The target is TsaE from Bacteroidota, a protein involved in making the tRNA modification threonylcarbamoyladenosine.

Target sequence: MMLKASSLAELDEIAKRIIDCSKEKKVILFYGEMGAGKTTLIKIICKLLKVEDLTSSPTFSLVNEYYSPLLEESVYHFDFYRVDEEEEAMDMGVEDYFYSDSYCLVEWPEKIPNLLPESYVTVRVEQKAEERIYTIQ

Starting nanobody: QVQLVESGGGLVRTGGSLRLSCAASGSTSKSYMTKWYRQAPGLQREWIATINYRGSINYASSVEGRFTGSRENEETVYLYLNNLEPEDTAVYYCEVRPRRTGLKYWGQGTQVTVSS

Here is the predicted structure of the unmutated complex.
Amino acid sequence: MMLKASSLAELDEIAKRIIDCSKEKKVILFYGEMGAGKTTLIKIICKLLKVEDLTSSPTFSLVNEYYSPLLEESVYHFDFYRVDEEEEAMDMGVEDYFYSDSYCLVEWPEKIPNLLPESYVTVRVEQKAEERIYTIQ
Amino acid sequence: QVQLVESGGGLVRTGGSLRLSCAASGSTSKSYMTKWYRQAPGLQREWIATINYRGSINYASSVEGRFTGSRENEETVYLYLNNLEPEDTAVYYCEVRPRRTGLKYWGQGTQVTVSS
């Protein structure tokens, strides 16, 4: 499905749609160029999931772990931008997170093509003029 | 089934340190994700740290820099509590998740009390 947003209020509805589409496939892959708005959308999804301490800066790890009192479960945010070799992601155990039945919000999934699970949701983010286009599959 | 024993809690003065342990046994699985939580009376359960199957560790921001986790072996993880403050007073629980089972096991908890 293809959705458009030009304001933060419209972005909430897109985030709700992504959550609704991902109830059975909680690994969500975010594609788009740097600065396209992937991280902003991920933060809104995390806010809708009621995670604690959402705005913590990434540390030196490839994964940020948040806790959702609403879900009573962790929510994981991955950013593979700086990964040069898939072995880095394999060594931190990325596959075990993907099979944990927790939300896994993945930026730069193209860095780990051989480690992706068999099922997932994809979100492609494109900037066109003053609006963003979101393709959810 | 997996059986869990938390230990190492106790009474300590502000600024003191404790080492908590979570020992899991009873499963043929050799790898566990271990999560630490704490709960003070009348408050919601708070996630503290996760030690994943490979030994990498994530911390809640409230304890980062003061608490340190480690995996001793396939059955035992530790949580080192340093520079303890009265607000760290709680029952500390571990949760163990054997790989790819969907199962979660909880211990009965260990009390940590920090006095001024």

The site spans target strands bearing V63, E65, Y67, E73, S74 and Y76, a helical stretch from M90 to Y99, and nearby loops. Numbering runs sequentially along each chain rather than following an antibody scheme, and every edit is to the binder. All structures and outcomes here are computed predictions, with no measurements behind them.

## Candidate 1

The binder's K35, in CDR1, forms a salt bridge with target E65 and hydrogen bonds to S74 and Y76. What verdict would you give K to V at position 35?

Result: Very unfavourable; predicted binding drops sharply, and no reliable pose emerges. Valine is short and nonpolar, so it probably leaves those polar groups without a partner.

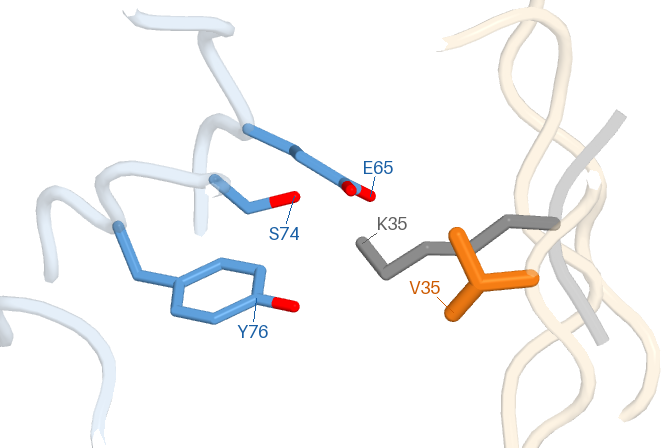
K to V at position 35 beside E65, S74 and Y76, with the old side chain gray, the new one orange and target residues blue. Each close-up shows one of several predicted models, with close polar atoms joined by dashes; the text counts only contacts that most of the models share.

## Candidate 2

With the same lysine contacts at stake, how does K to Y at position 35 fare against the running best?

Result: It fares far worse in the prediction, with no dependable placement. Tyrosine can hydrogen bond, but its bulky, uncharged ring seems a poor substitute for a slender, positive side chain.

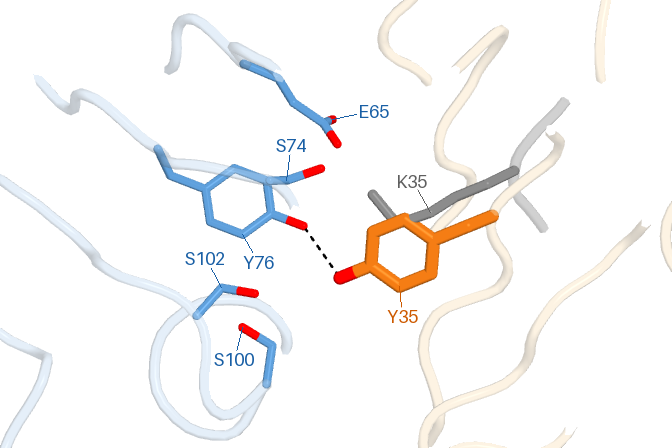
K to Y at position 35 near target E65, S74 and Y76.

## Candidate 3

In CDR3, R99 lies against target D96 and forms a salt bridge with it. Does R to V at position 99 make a weaker binder?

Result: Not weaker; predicted to be stronger, in fact, and this becomes the running best. Valine only grazes D96, but CDR2 gains contacts: N52 and the Y53 backbone engage D96, and R54 meets G93. Removing the long arginine may let that loop settle closer.

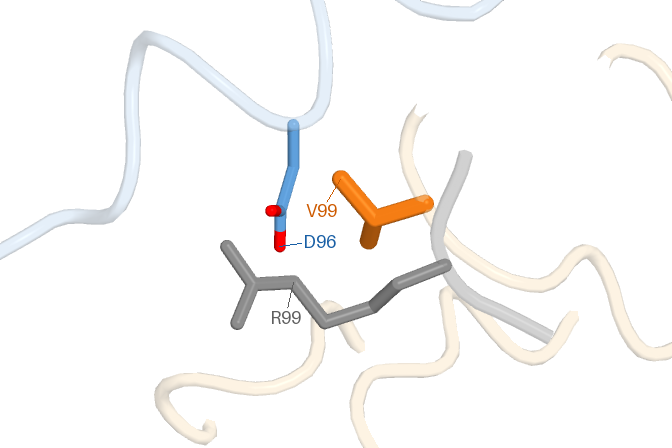
R to V at position 99 beside target D96.

## Candidate 4

The binder's R100 rests on target Y99 and hydrogen bonds to it, while G102 has no lasting contact. Is R to Y at position 100, with G to A at position 102, better, worse or the same?

Result: About the same, as modelled, so neither edit is kept. Y100 still rests on Y99 and hydrogen bonds to E95, R54 reaches the M90 backbone, and A102 stays clear. This looks like an even trade.

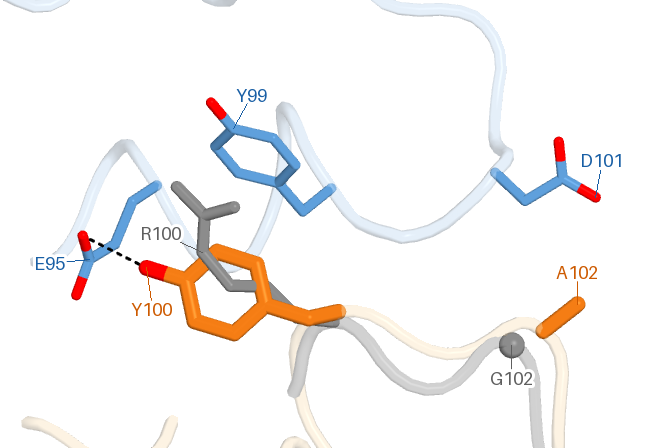
R to Y at position 100 and G to A at position 102, with target E95 and Y99.

## Candidate 5

In CDR2, Y53 leans on target D96 and bonds to it through its backbone, while R54 touches G93. What is the verdict on Y to P at position 53 with R to S at position 54?

Result: Strongly unfavourable; predicted binding falls and the pose is uncertain. Proline has no backbone NH to offer D96, a plausible cause, though serine may contribute.

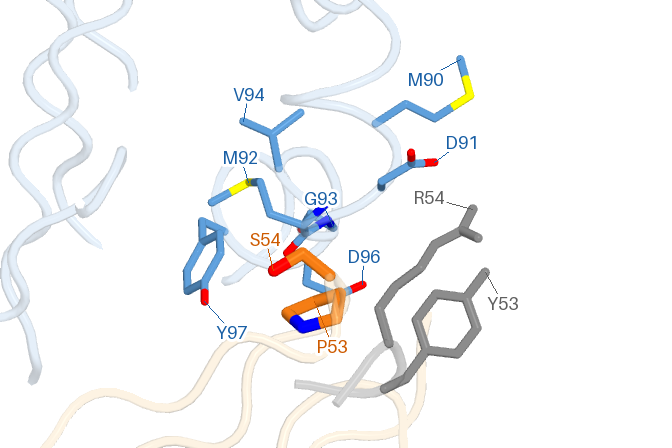
Y to P at position 53 and R to S at position 54, overlaid on the earlier pose near target G93 and D96.

## Candidate 6

The binder's T50 sits against target E65 and hydrogen bonds to it; R100 does likewise with Y99. How does T to R at position 50 with R to L at position 100 fare?

Result: It fares much worse, yielding no convincing computed complex. Arginine might crowd the K35–E65 pairing, and leucine cannot hydrogen bond through its side chain. Either could be responsible.

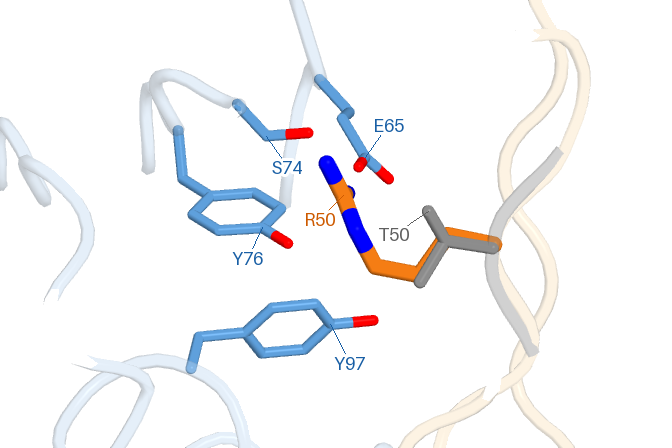
T to R at position 50, overlaid on the earlier pose near target E65 and Y76.

## Candidate 7

K35 holds target E65, S74 and Y76. N52 touches D96 and Y97, hydrogen bonding to Y97 and the M92 backbone. Does K to N at position 35 with N to K at position 52 weaken binding?

Result: Yes, a far weaker binder is predicted, without a trustworthy pose. Both polar networks are probably disturbed, and moving the positive charge evidently does not compensate.

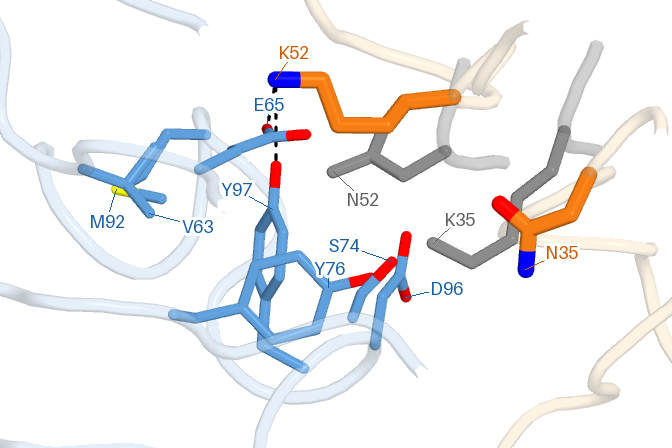
K to N at position 35 and N to K at position 52, near target E65, M92 and Y97.

## Candidate 8

In CDR2, S56 hydrogen bonds to the target's M92 backbone; G102 remains uninvolved. Is S to F at position 56, with G to A at position 102, better, worse or the same?

Result: Better in the prediction, and both edits join the running best. F56 lies against V63 and M92, while N58 shifts its hydrogen bond from E65 to the V63 backbone. Covering that hydrophobic patch is the likely benefit, since A102 makes no steady contact, but the phenylalanine is not tested alone.

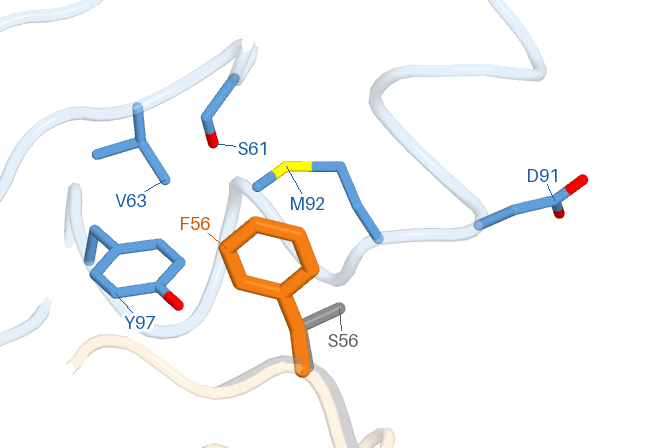
S to F at position 56 beside target V63 and M92.

## Candidate 9

The binder's M33 lies on target D96 and Y97, and R54 on M92 and G93. What verdict would you give M to K at position 33 with R to V at position 54?

Result: Very unfavourable; expected binding collapses, with no settled pose. Burying a charge against Y97 may be costly, or branched valine may suit the loop poorly.

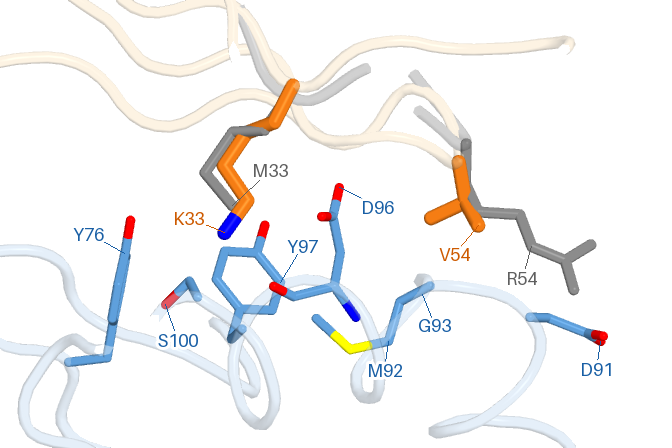
M to K at position 33 and R to V at position 54, overlaid on the earlier pose near target M92, D96 and Y97.

## Candidate 10

In CDR3, T101 only brushes target Y99. How does T to I at position 101 fare?

Result: It fares about equally in the model and is not kept. Isoleucine finds no lasting contact, suggesting this position lies outside the working interface.

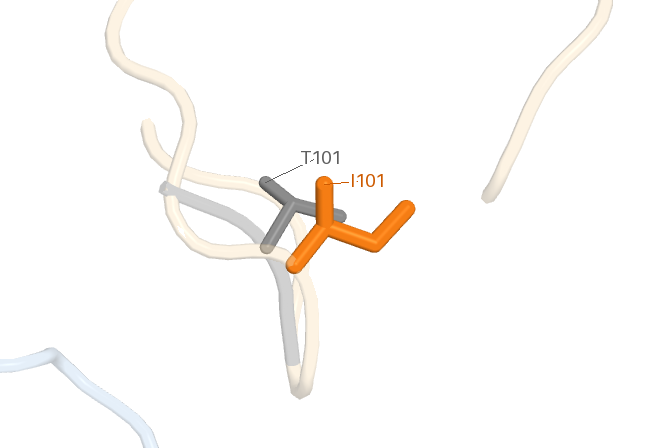
T to I at position 101, with no target residue close enough to draw.

## Candidate 11

R54 rests against target M92 and G93. Does R to H at position 54 make a weaker binder?

Result: Not weaker, just roughly equivalent as predicted, so arginine stays. Histidine keeps both contacts and hydrogen bonds to D96, but the binder's Y53 stops packing there, perhaps cancelling the gain.

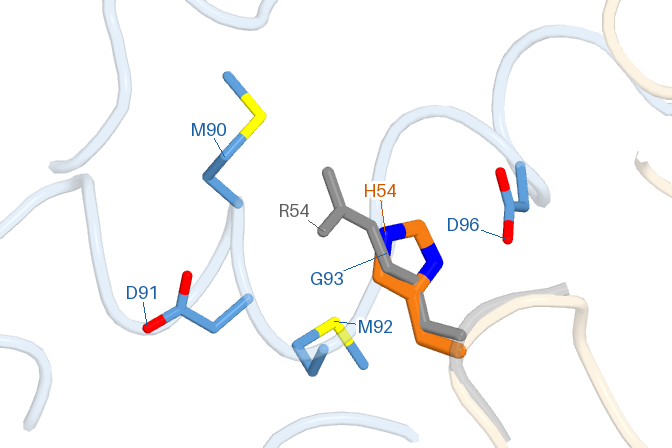
R to H at position 54 near target M92, G93 and D96.

## Candidate 12

T50 hydrogen bonds to target E65, while R100 now pairs with E95 and rests on Y99. Is T to N at position 50, with R to W at position 100, better, worse or the same?

Result: Far worse, by prediction. Yet N50 keeps E65 and adds a hydrogen bond to Y76, W100 stays on Y99, and R54 takes over the salt bridge to E95. These contacts do not explain the drop.

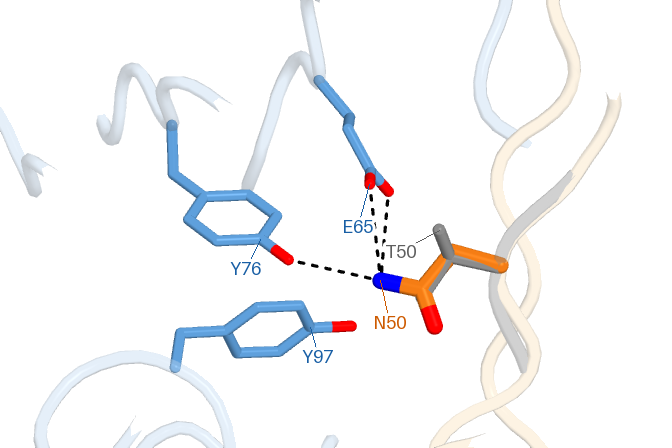
T to N at position 50 near target E65, Y76 and Y97.

## Candidate 13

R54 touches target M92 and G93, and F56 covers V63 and M92. What is the verdict on R to E at position 54 with F to M at position 56?

Result: Neutral; predicted binding is about flat, and neither edit is kept. E54 retains both contacts despite nearing the like-charged D96. M56 holds only M92, and Y53 stops packing on D96. Position 54 apparently does not need a positive charge.

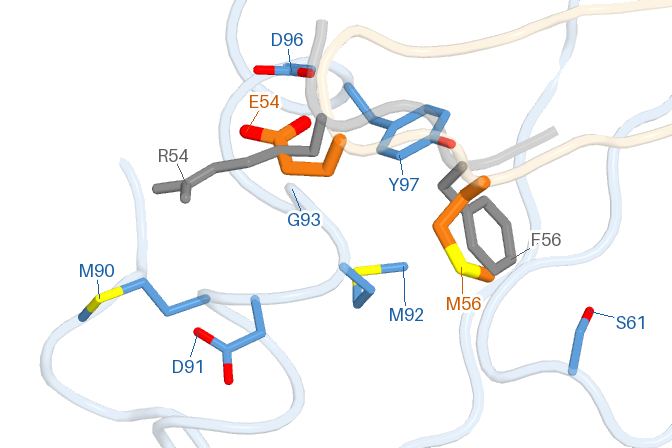
R to E at position 54 and F to M at position 56, near target M92, G93 and D96.

## Candidate 14

N52 bonds to target Y97 and the M92 backbone beside D96, while R54 touches M92 and G93. How does N to D at position 52 with R to I at position 54 fare?

Result: It fares far worse, with no credible predicted pose. Aspartate loses the amide's hydrogen bond donor and may repel D96, though isoleucine could share the blame.

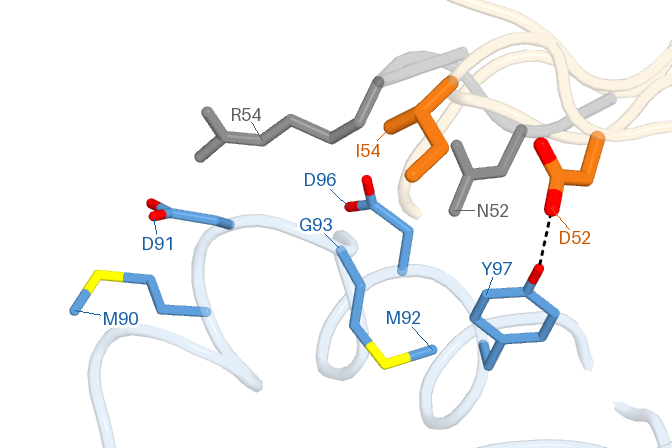
N to D at position 52 and R to I at position 54, near target M92, D96 and Y97.

## Candidate 15

Y53 leans on target D96 and bonds to it through its backbone; R100 pairs with E95 and rests on Y99. Does Y to S at position 53 with R to Y at position 100 weaken binding?

Result: No, it is predicted to strengthen it, and both edits are kept. S53 retains the backbone bond and adds a side-chain one to D96. Y100 lies against E95 and Y99 and hydrogen bonds to E95, while F56 leaves V63. The extra bond to D96 may help, but neither edit is isolated.

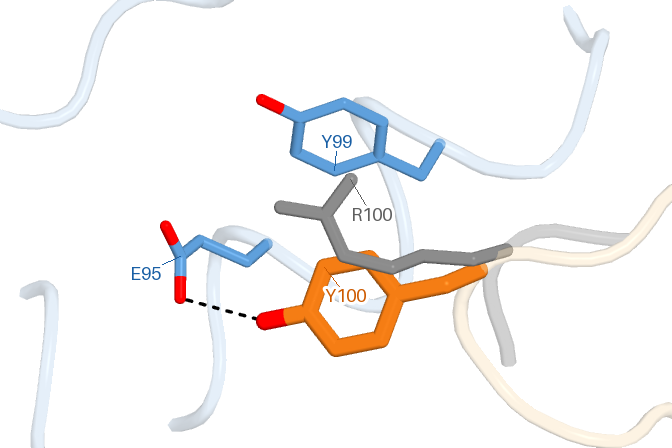
R to Y at position 100 beside target E95 and Y99.

## The resulting design

Candidate 15 is the overall best, carrying S53, F56, V99, Y100 and A102. It is predicted to bind far better than the start, with a confidently modelled interface.

Final sequence: QVQLVESGGGLVRTGGSLRLSCAASGSTSKSYMTKWYRQAPGLQREWIATINSRGFINYASSVEGRFTGSRENEETVYLYLNNLEPEDTAVYYCEVRPVYTALKYWGQGTQVTVSS

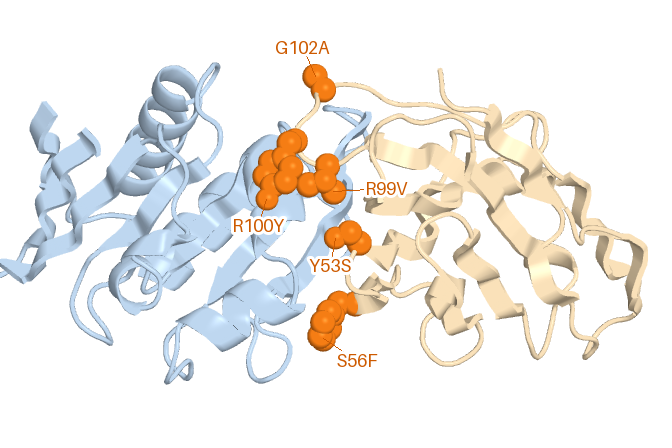
The whole final complex, with the target pale blue, the binder pale orange and changed side chains as orange spheres.

## What this target wants

On the target's strands, the predictions favor lysine at binder position 35, serving E65, S74 and Y76, with threonine beside it at 50. The binder's Y37 and W47 cover Y67, and R97 and K104 pair with E73, though these four go untested.

Along the helical stretch, they favor methionine at 33, a neutral amide at 52, a backbone NH at 53 for target D96, and a hydrophobic side chain at 56 against M92. Valine beats arginine at 99, and serine at 53 works well with tyrosine at 100. Position 54 tolerates histidine or glutamate, while 101 seems to matter little.

The clearest thing to avoid is replacing K35. Charges at 33 or 52, proline at 53 and larger residues at 50 also look risky, as do serine, valine or isoleucine at 54 and leucine or tryptophan at 100, although each is seen only alongside another edit.